# Substitutions in a nanobody designed against MazF

The starting design was a 112-residue nanobody (VHH) that settled into no well-defined position on its target, a putative MazF endoribonuclease from Actinomycetes. All structures and outcomes were computed, and none came from an assay.

Target sequence: MNRGEIWTVAGGVYAGKPRPAVIVQDDLFDATRSVTVAPMTSALLDAPLMRIRIAGRDGRLSGLDHDSDVMIDKLTTVRRSNVHARVGRLTAEQVVEVERAMMAFLGLAR

Starting nanobody: EVQLVESGGGLVQAGGSLRLSCVASGITISGRFMAWYRQPPGNERDWVATIRRDNLQYADSVKGRFTVSRDNAKNTLYLQMNSLEPEDTATYYCWDMRDNIWGQGTLVTVSS

Predicted structure:
């Protein structure tokens, strides 16, 4: 699994409700037992920098055939054993949008 | 109303085979991202297999033994389970990612 890919995550907070999530952890940290992800939701919210919209028309790459938001305000660390199936990936441009949003949300973009 | 209904579970000897079915209603399953999960007694649900179009993915513990498939005409998802082991004992659930819907589950018990 690599940064910018979308995978199903389960267990912990997702035990009864698995969902797609974007891998946001840098690939340099590929030996950790846990991985940091940004979950995705179809409960859309127009909130720039906290929600990054992935359009359903991008579904050949993302693997999602409907509009979804990447939830920047819900970054979560899950065990790698709870990252299950690959759904798809973001475009390079979308990865940059997610990176920029995380920097802003975490106060790192000064 | 979307429903998923699993069937085909039962008691089987180690080394045996079963085929589980998941019949969908209220949706058309063709092309959807769908999965099989299982819940061993006293444990959390574990991922088993996923299908989206022609893309198939399996948990390491079931690779080579289990096969997921789909019959679009019957709107049914299948899990063929071969070379069953006692650790495969669980309630098996199908899951539709788009609507986040589970079936009721079907119990598989593998005796040694």

Numbering runs sequentially along each chain, not by an antibody scheme. Substitutions were always in the nanobody, and each mutant was built on and compared with the parent, the best design up to that point.

## M97I+R98S

M97I+R98S altered neighboring CDR3 residues, neither with assignable contacts. Introducing the pair brought a predicted decline in binding. The mutant's placement was also uncertain, leaving no structural explanation.

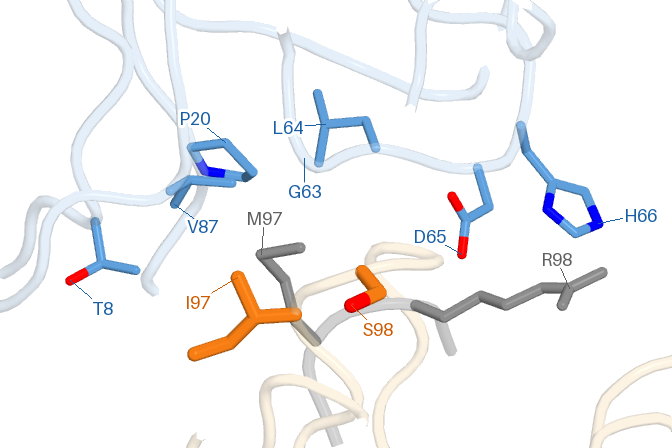
M97I+R98S near target P20, L64, D65 and H66, with old side chains in gray, new ones in orange and target residues in blue. Throughout, dashed lines are the polar contacts of just the one model drawn; the text goes by what most predictions agree on, which may be fewer bonds.

## F33L

F33L replaced a CDR1 aromatic ring whose partners were undefined. With it, the target was predicted to be held more weakly. Again, no reliable arrangement emerged to show why.

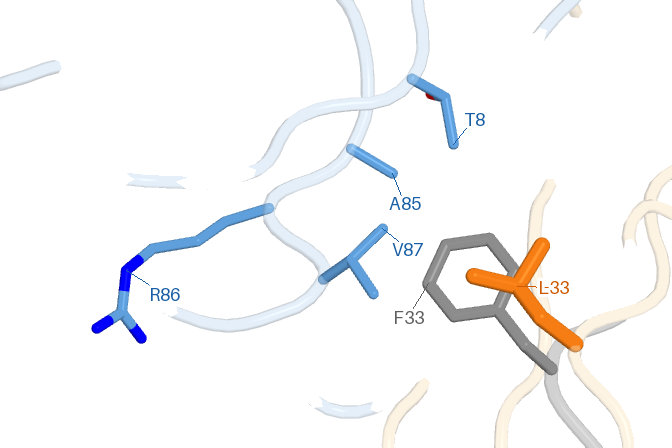
F33L with target T8, A85, R86 and V87.

## R52L+N100D

R52L+N100D removed a positive charge from CDR2 and added a negative one to CDR3, at sites without known contacts. Against the target, it showed a computed loss in affinity. The complex remained ill-defined, and the two effects could not be separated.

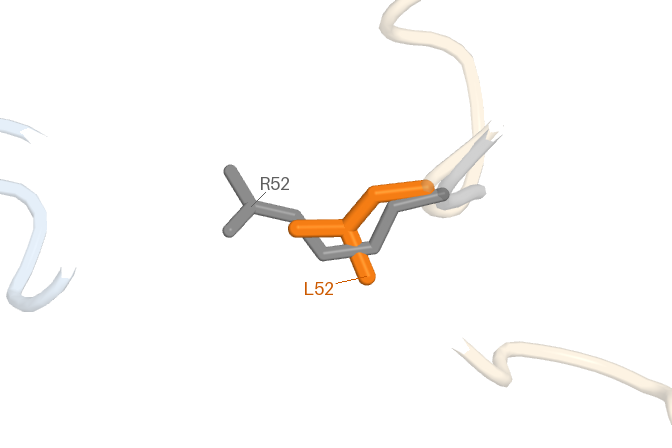
R52L, with the old binder laid onto the new pose and no target residue near enough to draw.

## D99E

D99E lengthened an acidic CDR3 side chain that had no established partner. It gave a greatly improved predicted affinity and became the parent. The nanobody now had a defined position, yet E99 made no consistent contact with the target. The contacts did not explain the gain, though an indirect effect on the loop was possible.

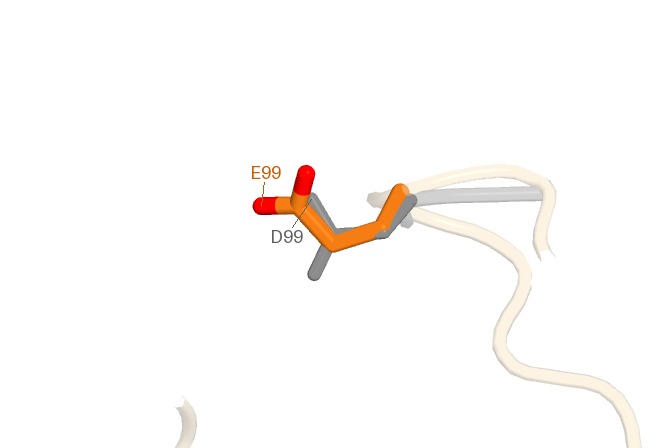
D99E, with no target residue near enough to draw.

## N100E

N100E put an acid in place of the asparagine lying against target K17. The result was a steep decline in predicted binding. The mutant could not be placed reliably, suggesting that a negative charge near a lysine was not sufficient in this parent.

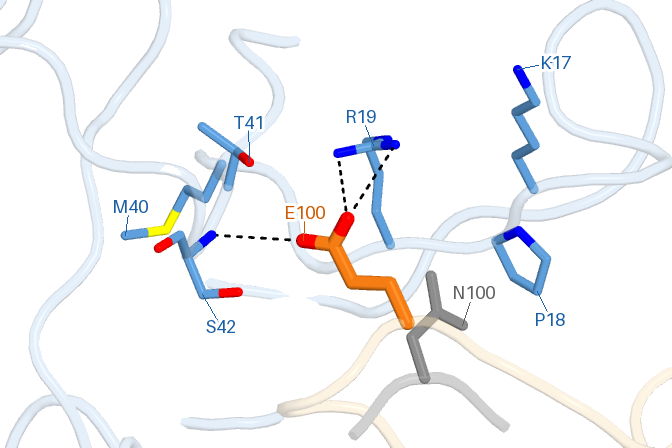
N100E with target K17, R19 and S42.

## R52Q+W95Q

In the parent of R52Q+W95Q, R52 hydrogen-bonded to the backbone of target G59 and rested on G63, while W95 in CDR3 covered target T8 and P18. The mutant was expected to hold the target far more weakly and had no settled orientation. Losing either the arginine's reach or the tryptophan's broad surface could have been responsible.

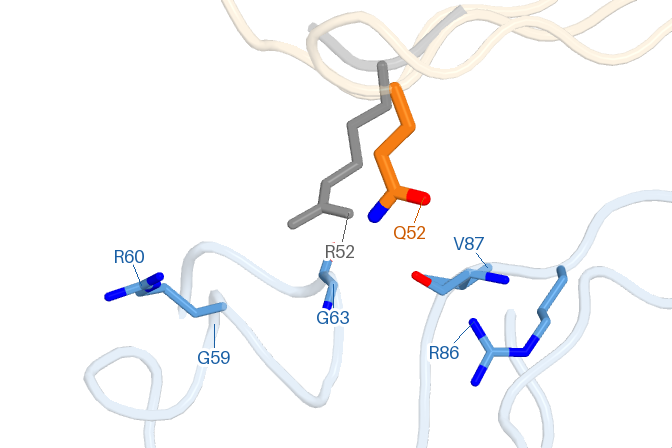
R52Q near target G59, G63 and V87, with the mutant laid onto the parent's pose.

## F33L in the D99E background

F33L was tested again, with F33 now resting against target T8 and V87. The mutant showed a large loss in modelled affinity and no dependable binding position. Leucine is hydrophobic but smaller, and probably could not cover this strand surface as the flat ring had.

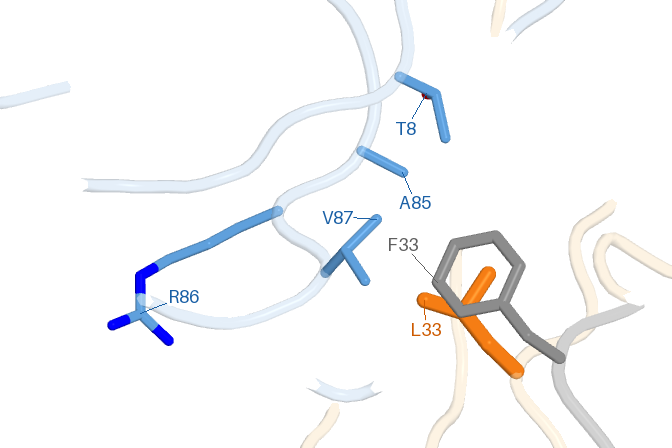
F33L beside target T8 and V87.

## M97F+N100E

M97F+N100E changed the methionine contacting target P20, L64 and V87 and the asparagine touching target K17. Together they improved the predicted affinity, and the mutant became the parent.

The nanobody shifted on the target. F97 lay against target T8, P18 and R19, and E100 formed a salt bridge with R19. W95 exchanged target T8 for K17, while F33 gained target L64 and R52 gained target V87. Since N100E alone had been unfavorable, the ring may have promoted a position in which the glutamate could reach its partner. M97F was not tested alone.

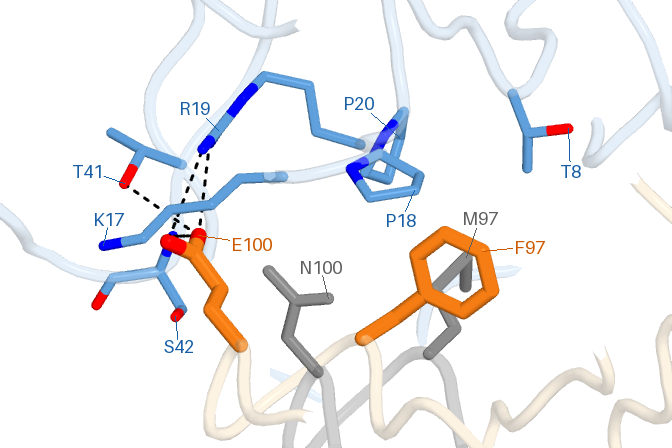
M97F+N100E with target T8, P18, R19 and S42.

## R52N

R52N shortened a side chain that touched target G63 and V87 and hydrogen-bonded to the V87 backbone. Introducing it improved predicted binding, and it was carried forward. N52 hydrogen-bonded to the backbone of target G63, and F33 lost its contact with target L64. A compact amide may have suited the exposed backbone at this glycine better than a long, flexible, charged chain.

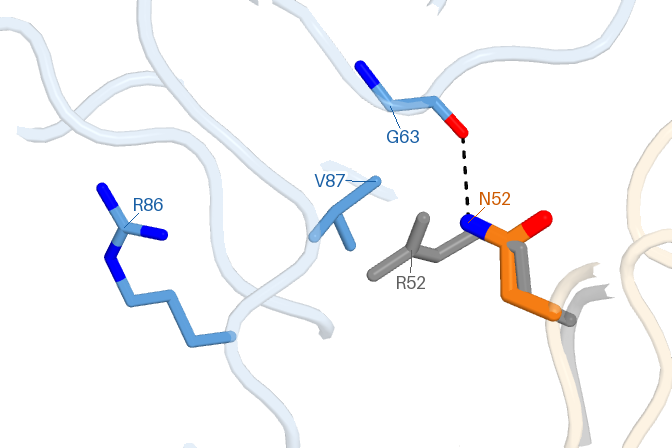
R52N with target G63, R86 and V87.

## R32H+Q57E

R32H+Q57E combined changes in CDR1 and CDR2. R32 only grazed target D65, whereas Q57 lay on target A85 and hydrogen-bonded to the R86 backbone. The mutant was predicted to hold the target much more weakly, and its placement became uncertain. Glutamate cannot donate a hydrogen bond as glutamine can, which may have mattered, but neither substitution was isolated.

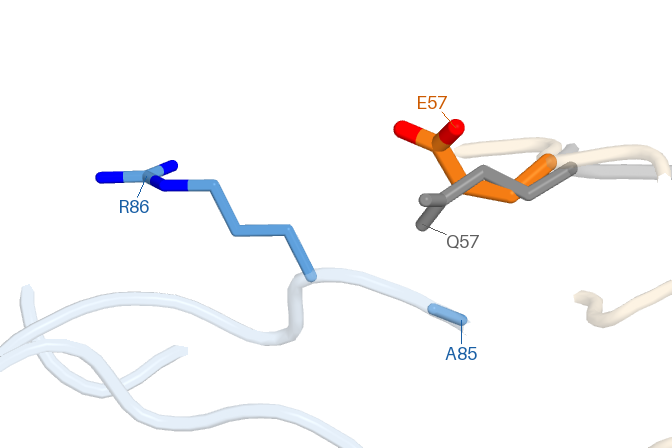
Q57E with target A85 and R86.

## E100D

E100D removed one methylene from the residue that formed the salt bridge with target R19 and hydrogen-bonded to both the side chain and backbone of target S42. It produced a large computed loss in affinity, with no well-defined complex. Because the charge was unchanged, the likely cause was insufficient reach to engage both partners.

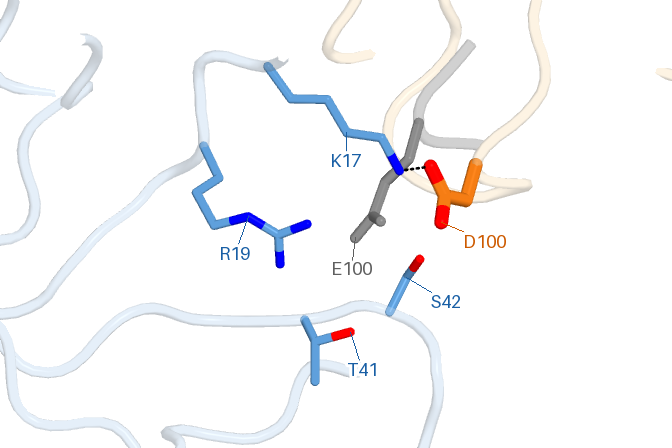
E100D with target R19, T41 and S42.

## F97L

F97L replaced the ring lying against target T8, P18 and R19. Predicted affinity was severely compromised. L97 instead contacted target P20, L64 and V87, as methionine had earlier. W95 lost its contact with target K17 and its hydrogen bond to the P18 backbone, and the R98 backbone lost its bond to target S42. The aromatic ring therefore seemed to position its CDR3 neighbors in a way that an aliphatic chain did not.

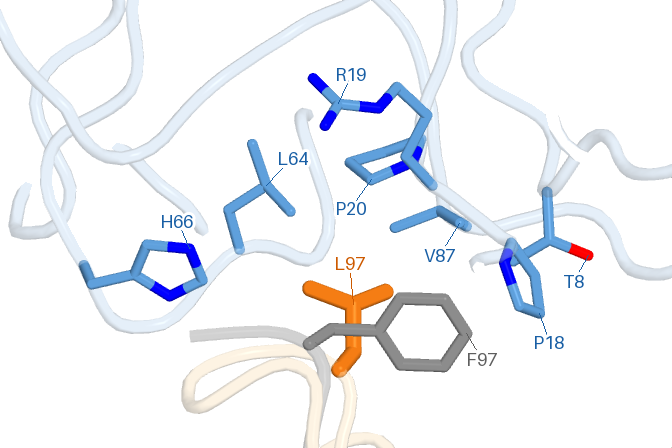
F97L with target T8, P18, R19, P20, L64 and V87.

## F97G+E100S

F97G+E100S removed both the ring on target T8, P18 and R19 and the acid linking target R19 and S42. Predicted binding declined sharply, and no reliable orientation remained. Both side chains had engaged R19, offering a plausible cause, although their shares could not be distinguished here.

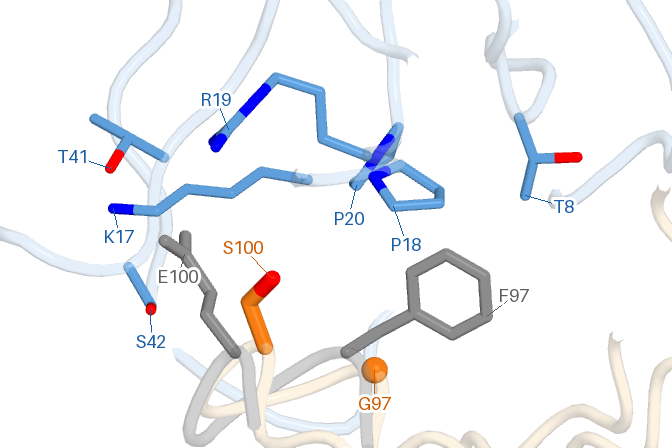
F97G+E100S near target T8, P18, R19 and S42, with the mutant laid onto the parent's pose.

## N52V

N52V exchanged the amide bonded to the backbone of target G63 for a branched, nonpolar group. The target was expected to be held far more weakly, and the nanobody's position was unresolved. Valine has no side-chain hydrogen-bonding group, so loss of that link was the likely reason.

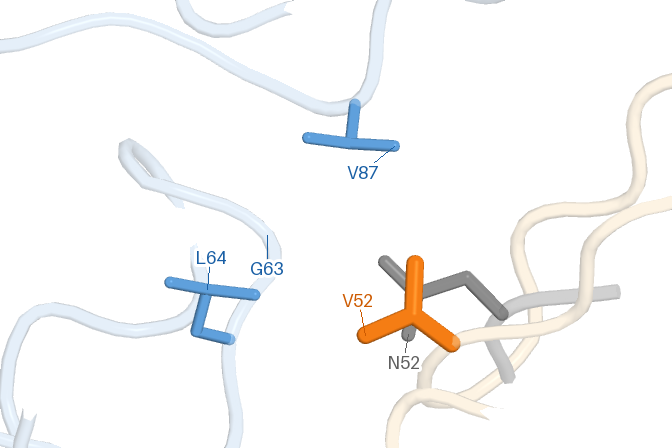
N52V with target G63, L64 and V87.

## R98T

R98T altered an arginine that lay along target D65 and H66, forming a salt bridge with D65 and a hydrogen bond to its backbone. The R98 backbone also bonded to target S42. The mutant showed a loss in predicted affinity. T98 kept the S42 bond and the H66 contact and added a hydrogen bond to H66, while F33 gained target P20. These additions apparently did not compensate for losing D65.

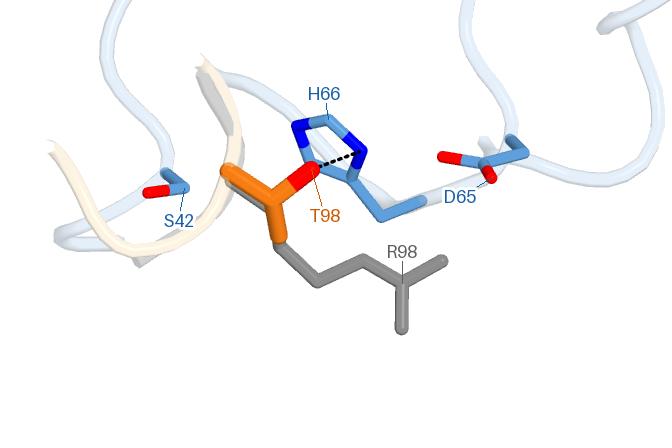
R98T with target S42, D65 and H66.

## F97G

F97G deleted the side chain covering target T8, P18 and R19, this time with E100 retained. Modelled affinity was greatly reduced, and the complex was poorly defined. Removing the ring was thus sufficient for a large loss, probably through missing surface contact and a more flexible loop.

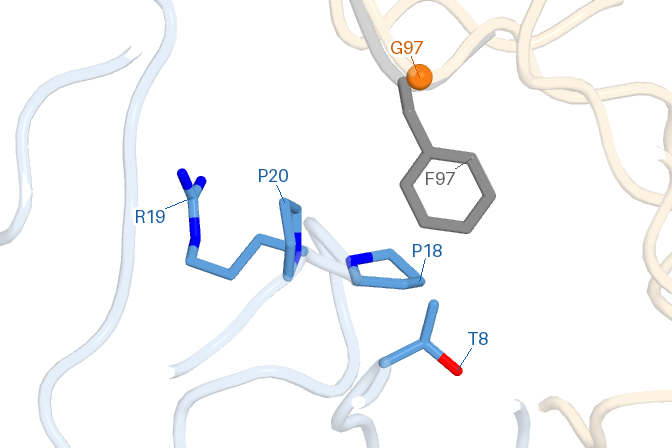
F97G near target T8, P18 and R19, with the mutant laid onto the parent's pose.

## R98Q

R98Q put a neutral amide in place of the arginine that paired with target D65 and touched H66. Predicted binding declined. Q98 retained the H66 contact and the backbone bond to target S42, but no longer engaged D65. F33 gained contact with target D65, and nanobody R53 came close to the like-charged target R57. As with threonine, the missing salt bridge was the likeliest common cause.

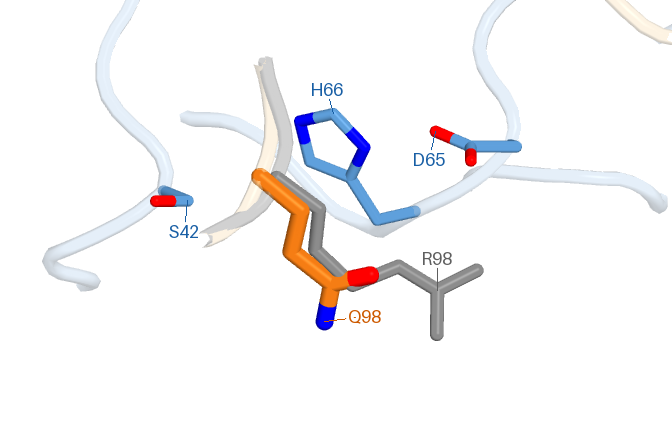
R98Q with target S42, D65 and H66.

## W95F

W95F reduced the aromatic group that rested on target K17 and P18 and hydrogen-bonded to the P18 backbone. The mutant was predicted to hold the target much more weakly and could not be positioned with confidence. Phenylalanine offers less surface and lacks the indole NH, and either deficit could have mattered.

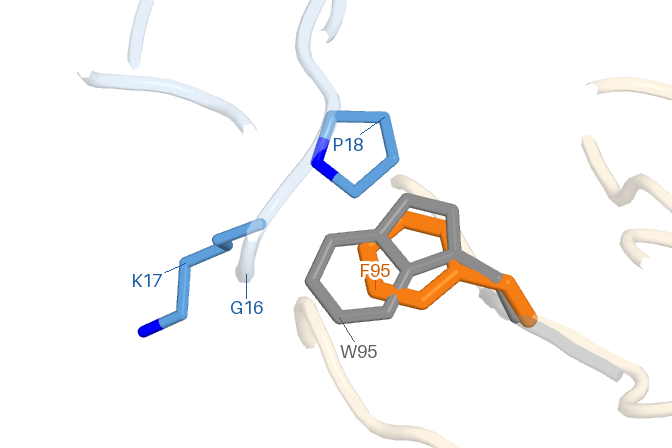
W95F with target G16, K17 and P18.

## F97N

F97N introduced a small polar residue where the ring met target T8, P18 and R19. It gave a large loss in computed affinity and no settled arrangement. Together with the leucine and glycine results, this suggested that the site needed a broad, flat, nonpolar face.

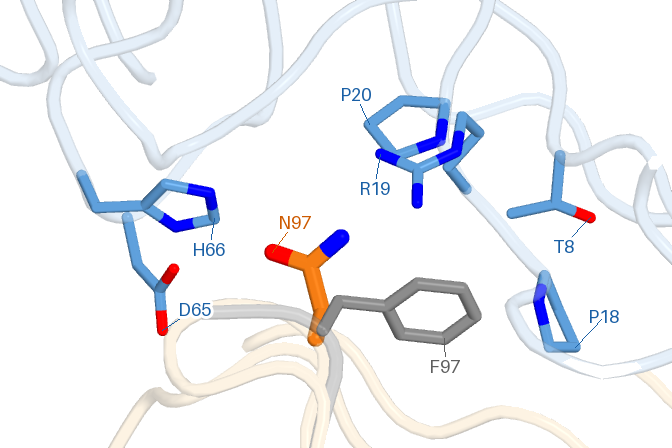
F97N near target T8, P18, R19 and P20, with the mutant laid onto the parent's pose.

## The best design and what the target favors

The best design carried R52N+M97F+D99E+N100E. It had a confidently modelled interface and was predicted to bind far better than the starting nanobody.

Final nanobody: EVQLVESGGGLVQAGGSLRLSCVASGITISGRFMAWYRQPPGNERDWVATINRDNLQYADSVKGRFTVSRDNAKNTLYLQMNSLEPEDTATYYCWDFREEIWGQGTLVTVSS

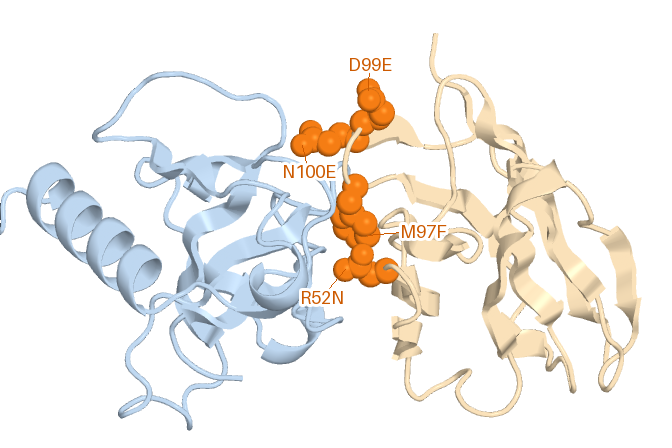
The final complex, with the target in pale blue, the nanobody in pale orange and side chains differing from the start as orange spheres.

The predictions favored aromatic side chains on the target's surface around T8 and P18. Nanobody F97 covered T8, P18 and R19, W95 lay on K17 and P18 with a bond to the P18 backbone, and F33 covered T8 and V87. Framework residues, none of them varied, extended the interface: Y37 touched target P18, W102 touched G16 and P18, W47 touched H84, and T50 touched A85.

Around these rings, the predictions favored polar groups of the right length and charge. E100 engaged target R19 and S42 when accompanied by F97, R98 paired with target D65, and N52 bonded to the backbone of target G63. Q57 bonded to the backbone of target R86, though its contribution was not isolated. E99 was favored over aspartate without any steady contact.

The changes to avoid, according to these predictions, were smaller or non-aromatic replacements for F33, W95 and F97, a shorter acid at 100, a neutral residue at 98 and a nonpolar one at 52.